User: How can a small helical binder grip a long, mostly helical surface where greasy side chains lie among polar and charged ones? The target is a chemotaxis protein, possibly just one domain.

Target sequence: MTEETQNSVATSAEKTDNTKVEPKKEVVMHTYYWSNEDVPFRVLRTADEITSNQYPIVVTAPDPNLKAPKYDWMKQEWIETSEESLGQRLTTVVEQLEDAQKSIDVLQEAHQTTLKNTESTDTAMDQLQKIVQMSNRMMATLSATVSALAKAYQGLKSSDTTTETNQGDAK

Starting minibinder: NNKIRKILKIIKSLLRAYISQLSSFLKSMREEEDEDEDGKEIIEEIEEIREELKEILQEIEEILAIIFR

This is the structural model for those sequences.
Amino acid sequence: MTEETQNSVATSAEKTDNTKVEPKKEVVMHTYYWSNEDVPFRVLRTADEITSNQYPIVVTAPDPNLKAPKYDWMKQEWIETSEESLGQRLTTVVEQLEDAQKSIDVLQEAHQTTLKNTESTDTAMDQLQKIVQMSNRMMATLSATVSALAKAYQGLKSSDTTTETNQGDAK
Amino acid sequence: NNKIRKILKIIKSLLRAYISQLSSFLKSMREEEDEDEDGKEIIEEIEEIREELKEILQEIEEILAIIFR
């Protein structure tokens, strides 16, 4: 056997022809997925056929764009949990809340501009004033809280000793 | 994460209350007569703010679902 290998000898198996065997059963394997608190995502391969989700087995694959998928069993969907993605989303939330605060300030100016012009808007003006009062209490807290959130996230990414630790209040 | 989670829960609660107030205002304005004009630009601004806040609220809820565990 000059060629290859053949241990041939032993290889005489060839003529036995058991090749037609059932062992070929490579069994039909199915691919499913696993997600729980300890293992957010793992591929599971099994010969069993599973037709619907059964904690912690999910029959549908996560979107391949997810960097750190985890299945949310309450919402029944795969979600993204990578810290990089969460950080970007938190930064966006801070920016959006700051923009909303500016819009609320414009609303307060509109209230001054249209105060008591016509009787048909007296009810609307009363409601607008309630919104402005609620805004004053809420946006001061929101702004401070959102700023603390952005700083806590950025500080944790670069170092763990941020001053945020014991405030407790924001946690 | 615990600190961030608590902060987001506070923000969520505040946004819900504010969105509810804006919705109540818009309902009151629609029951009246909006054609009166001086309220028109206020109404548009409030609708824009409410939609913006609803998007922010949805994002906060999604983030909370991720970091609670």

Model: It has to cover nonpolar patches without stranding polar groups away from water. The starting binder lays two helices, joined by a loop, along the target. All structures and binding effects here are computed, and none is measured. Each candidate carries substitutions in the incumbent, the best design so far.

User: True or false: L22V, I56V and I66R are predicted to favor binding.

Model: False; they strongly disfavor it, and no reliable pose emerges. In the incumbent, first-helix L22 touches target I131, while second-helix I56 meets target Q96 and L97, and I66 meets target I79, T81 and L86. Shorter side chains and an added charge may disrupt this packing, but their effects are inseparable.

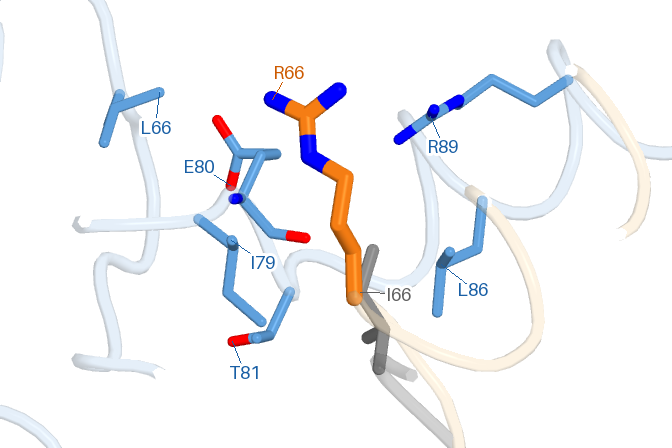
I66R overlaid on the earlier pose near target T81, L86 and R89, with the old side chain gray, the new orange and target residues blue. These views use one predicted model apiece and draw its polar contacts as dashes; the text goes by what most predictions agree on, which may be fewer bonds.

User: With G39I and I42E, is predicted binding tighter or looser?

Model: Tighter, making this the incumbent. Loop position 39, previously without steady contact, now packs against target M125 and L128. In the second helix, I42 touched target T114 and L128; glutamate keeps L128, adds L107, A110 and H111, and hydrogen-bonds to H111 and T114. Its carbon stem and polar tip plausibly suit this mixed patch, though either substitution could supply the gain.

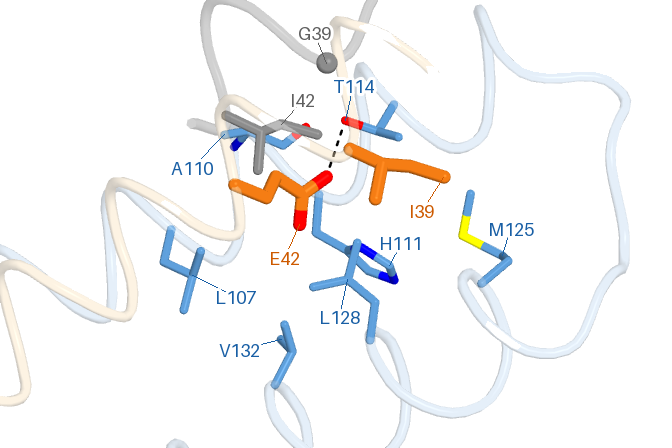
I42E and G39I beside target H111, T114, M125 and L128.

User: Would E35K, E59D and I60L make the modelled complex more or less stable?

Model: Much less stable. Loop position 35 loses a marginal touch on target A124. In the second helix, D59 keeps the salt bridge to target R89 but loses V93, which L60 still touches. The pose shifts, so preserving the charge pair is apparently insufficient.

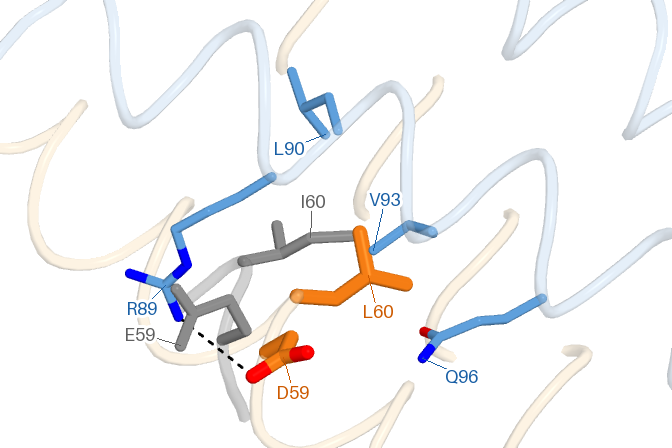
E59D and I60L near target R89 and V93.

User: Is predicted binding better after L15Y and E52Q, or not?

Model: It is far worse, with no trustworthy pose. First-helix L15 lay against target L97, and second-helix E52 hydrogen-bonded to target S103. A bulky tyrosine may not fit where leucine did.

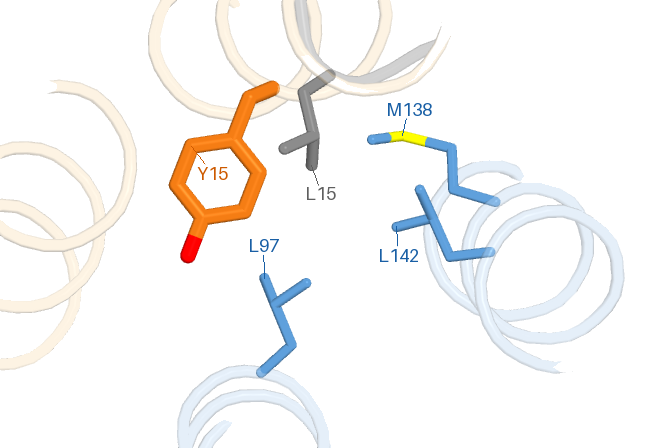
L15Y with target L97, M138 and L142.

User: True or false: Y18F, E45I and I46V should favor binding in the prediction.

Model: True, and they join the incumbent. First-helix F18 gives up tyrosine's hydrogen bond to target S135 and contact with I104, keeps M134, S135, M138 and M139, and adds L142. Second-helix positions 45 and 46 still touch target L107. Removing polar groups beside these greasy patches may help, although no substitution is isolated.

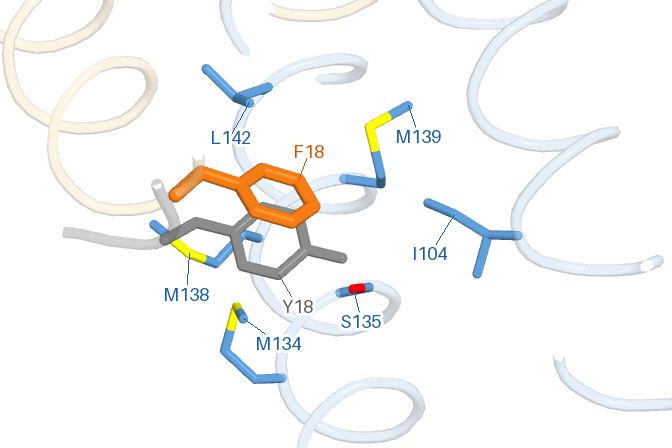
Y18F among target M134, S135, M138, M139 and L142.

User: Do M29E and I66D tighten or loosen predicted binding?

Model: Neither, so the incumbent stays. At the first helix's end, E29 only grazes target A124, where methionine packed. D66 trades packing on target T81, L86 and R89 for a salt bridge to R89, perhaps an even exchange.

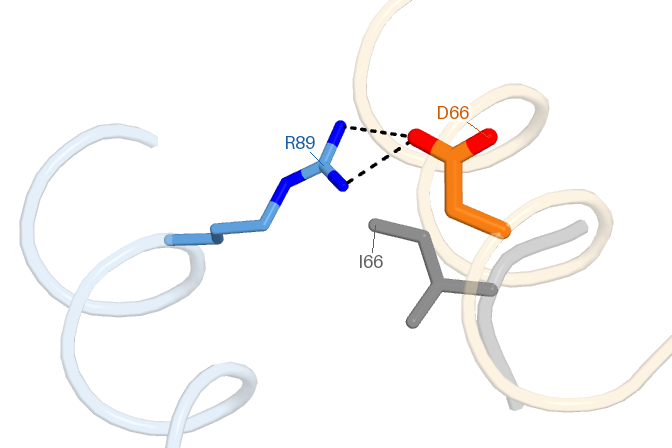
I66D beside target R89, with the old binder overlaid on the new pose.

User: What do E35H and E52Q do to the complex's computed stability?

Model: It stays about equal. Loop position 35 has no steady contact either way. Q52, like glutamate, touches target A100 and hydrogen-bonds to S103. This tolerance suggests L15Y was the trouble in the earlier pair, albeit on a different incumbent.

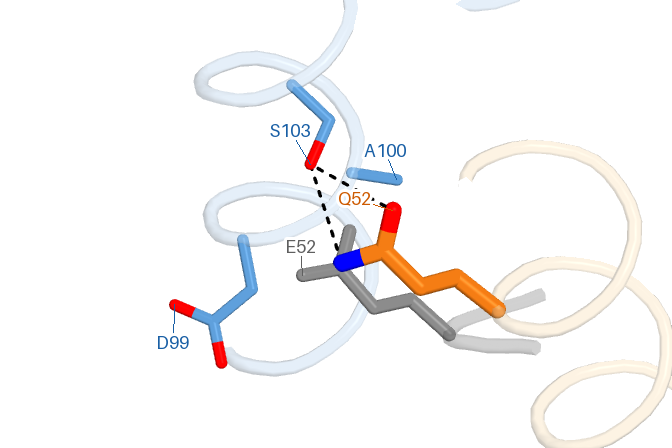
E52Q near target A100 and S103.

User: Does predicted binding improve with F25M, M29G and R69K?

Model: No, it is worse. First-helix M25 keeps target I131 and gains M134, but loses the ring's contacts with Q127 and L128. G29 leaves target A124, and terminal K69 only brushes target E37 and K70, where arginine packed and made a backbone hydrogen bond. Thinner packing may be responsible.

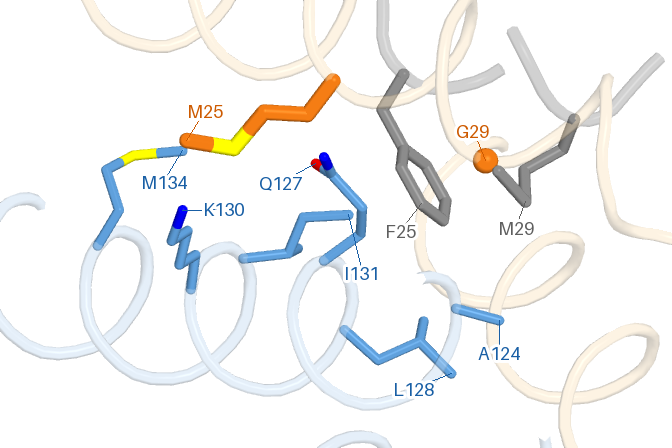
F25M and M29G near target A124, Q127, L128 and I131.

User: True or false: the predictions favor F25L, E48G and A65V.

Model: False; binding is predicted to be far weaker. L25 retains the ring's target partners and adds A124. In the second helix, G48 loses a faint touch on target S103, and V65 loses alanine's backbone hydrogen bond to target K70. The contacts hardly explain so large a drop; glycine might destabilize the helix.

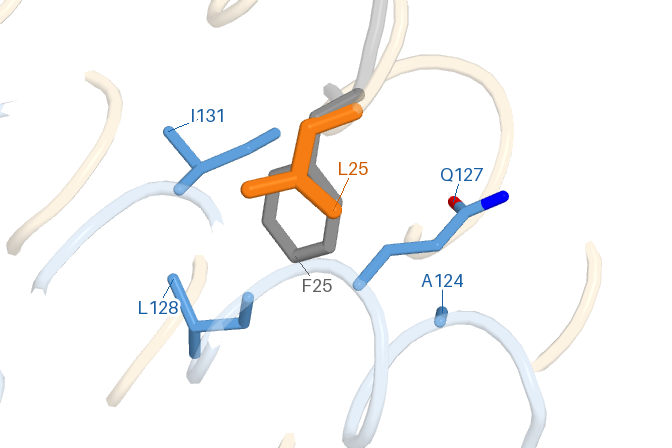
F25L against target A124, Q127, L128 and I131.

User: Is the I7K, L14F and E42W candidate expected to bind more tightly or more loosely?

Model: More loosely. In the first helix, K7 still touches target L149, and F14 adds target T141 to M138 and L142. W42 packs against target T114, A124, M125 and L128 but loses the hydrogen bonds to H111 and T114, which bulk may not replace.

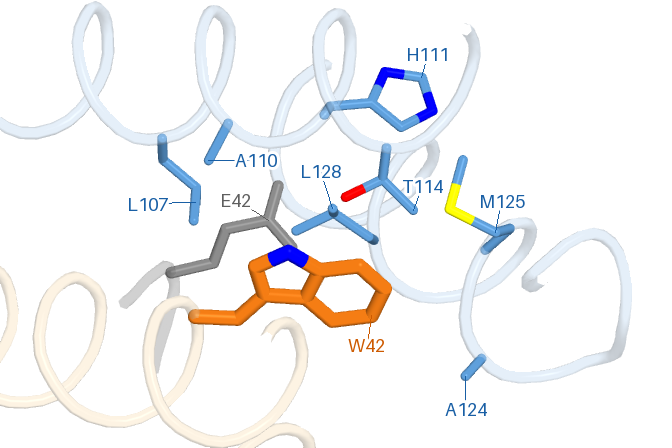
E42W near target H111, T114, M125 and L128.

User: With E35H, E42T and I49T, is the modelled complex more or less stable?

Model: Far less stable. H35 again finds no steady partner. T42 hydrogen-bonds to target T114 but no longer reaches H111 or glutamate's packing partners. Second-helix T49 merely skims target S103, I104 and L107, where isoleucine packed. Both threonines may be too small.

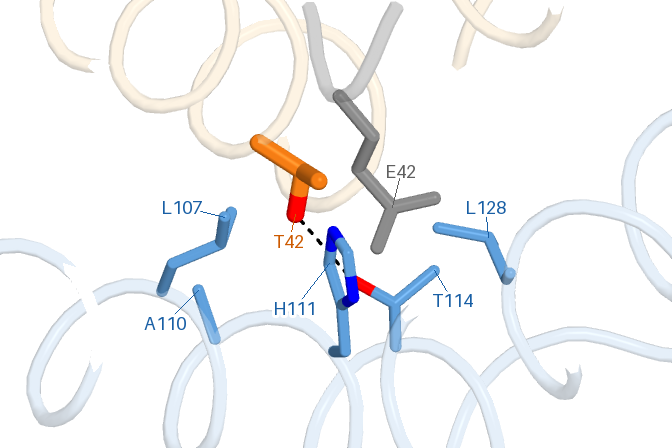
E42T near target L107, H111 and T114.

User: Are I39L and E52L better for predicted binding, or not?

Model: Not better; about unchanged. Loop residue 39 moves from target L128 to A124 and M125. L52 keeps target A100 without the S103 hydrogen bond, so that bond seems dispensable.

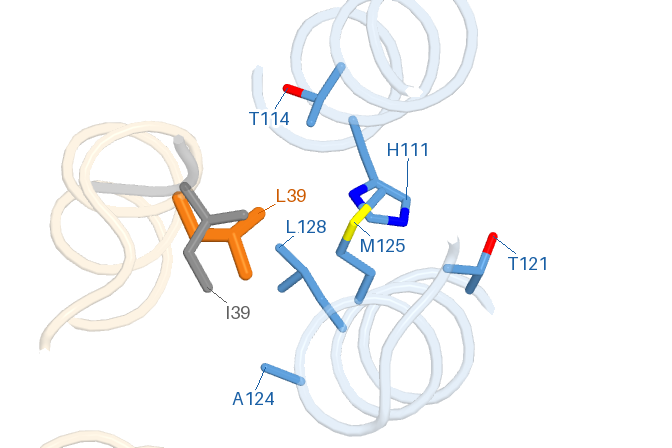
I39L near target A124, M125 and L128.

User: True or false: L8A and L22F favor binding in the model.

Model: False; binding is essentially unaffected. Along the first helix, A8 loses target L149, while F22 extends from target I131 to M134 and S135. The loss and gain may cancel, or both may be minor.

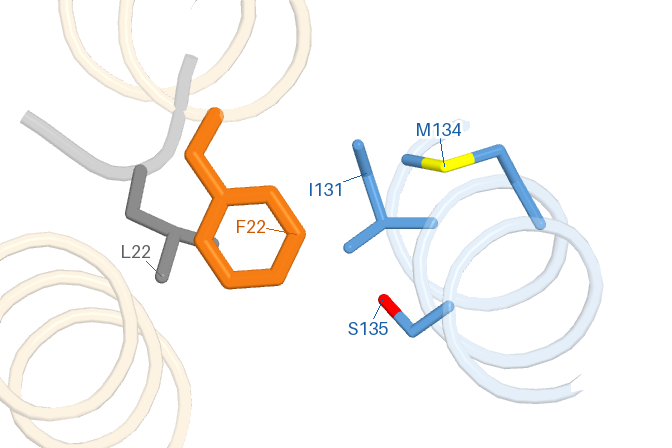
L22F beside target I131, M134 and S135.

User: Do I45S, I56D and R69H give tighter or looser predicted binding?

Model: Much looser, and the pose moves. S45 loses target L107. D56 trades target Q96 for V93 and stays beside L97, a probably costly setting for a charge. H69 keeps target E37 but loses the backbone hydrogen bond to K70.

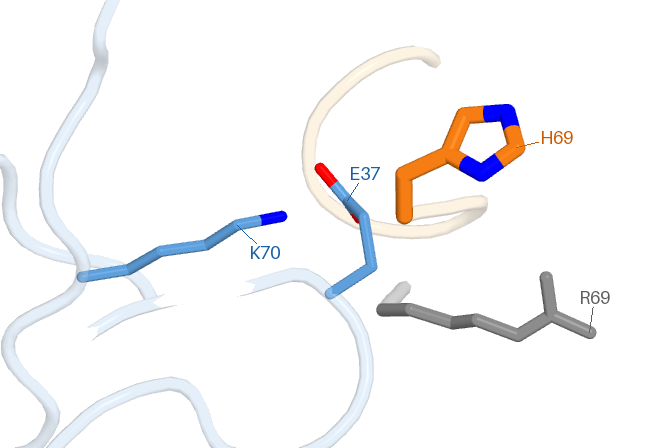
R69H near target E37 and K70.

User: Would L15I and I56Q raise or lower computed complex stability?

Model: Lower it greatly, with a shifted pose. Position 15 moves from target L142 to L97, while Q56 keeps target Q96 but exchanges L97 for V93. Leucine's shape and isoleucine's nonpolar bulk may both help seat the helices.

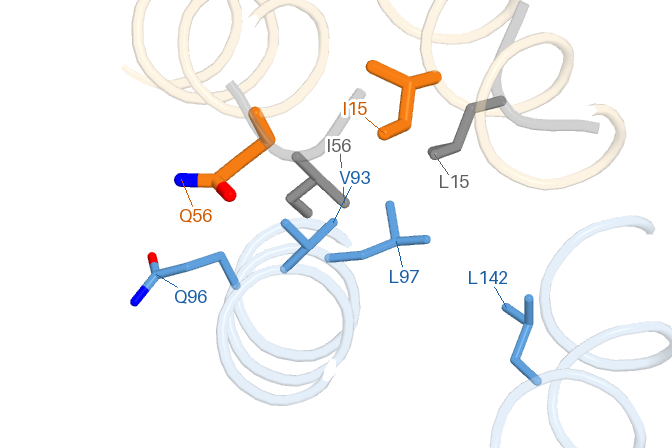
I56Q and L15I near target V93, Q96, L97 and L142.

User: Is predicted binding better after Q21L, S28A and E42I?

Model: No, worse. In the first helix, L21 adds target I131 to M134, and position 28 still just grazes target Q127. I42 retains only target L128 and forms no hydrogen bonds, again suggesting that glutamate suits this patch.

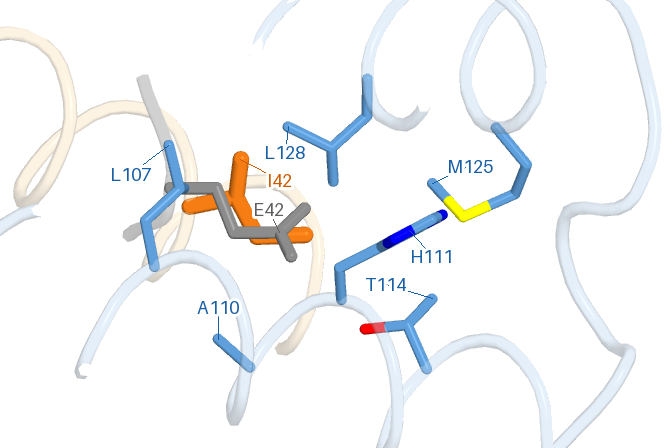
E42I near target H111, T114 and L128.

User: True or false: I66V, F68N and R69N are predicted to favor binding.

Model: False; it barely changes. V66 keeps target T81 and L86 but loses R89. In the tail, N68 loses a slight touch on target K70, and N69 gives up target E37 and the backbone bond to K70. The tail seems to contribute little.

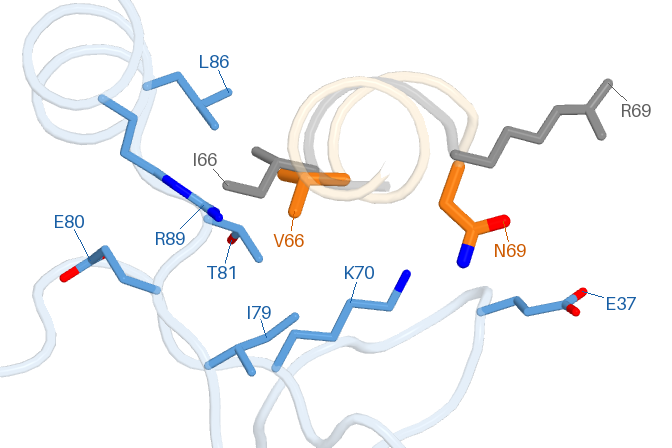
I66V and R69N near target E37, K70, T81 and L86.

User: Do L14I, F18L and R69S tighten or loosen modelled binding?

Model: Neither. I14 keeps target M138 and L142. L18 holds target S135, M138 and M139 while losing M134 and L142, so a ring appears optional. S69 only brushes arginine's target partners.

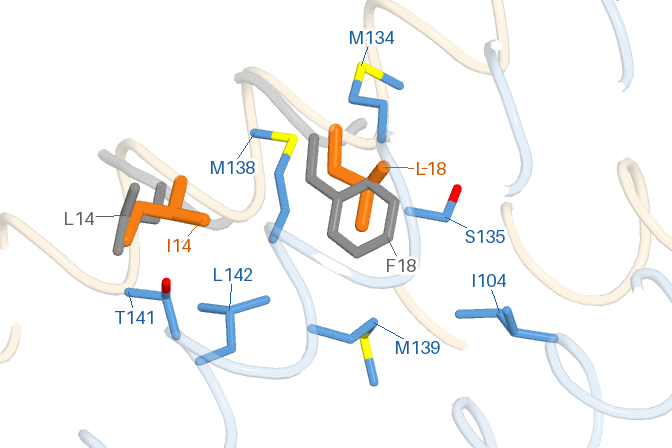
F18L and L14I near target S135, M138, M139 and L142.

User: Which design comes out best, and what does this target want?

Model: The fifth candidate, carrying Y18F, G39I, I42E, E45I and I46V, has a confidently modelled interface and is predicted to bind far better than the start.

Its sequence: NNKIRKILKIIKSLLRAFISQLSSFLKSMREEEDEDEDIKEEIEIVEEIREELKEILQEIEEILAIIFR

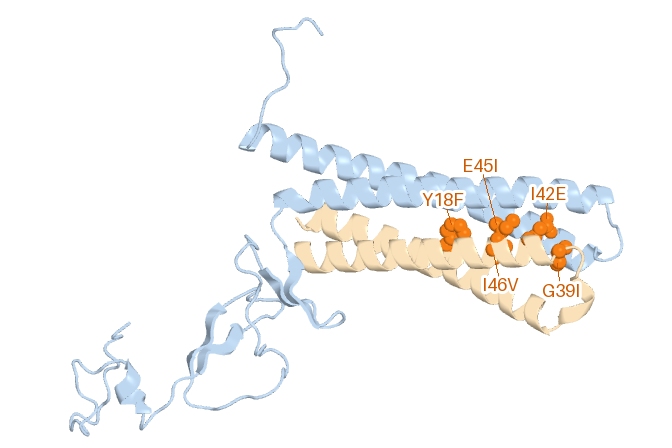
The final complex, with the target pale blue, the binder pale orange and substituted side chains as orange spheres.

The predictions favor nonpolar faces on both binder helices, though grouped substitutions leave individual credit uncertain. On the first, they favor leucine at 15 against target L142, phenylalanine or leucine at 18 against target M138 and M139, and phenylalanine at 25 against target L128 and I131. On the second, they favor isoleucines at 45 and 49 by target L107, and at 56 by target L97.

The favored polar contacts are binder E42 with target H111 and T114, and binder E59 and E62 with target R89. Loop position 39 accepts isoleucine or leucine, while 52 and the tail are forgiving. The predictions argue against replacing binder E42, reshaping L15, or putting smaller or polar side chains at 49 and 56.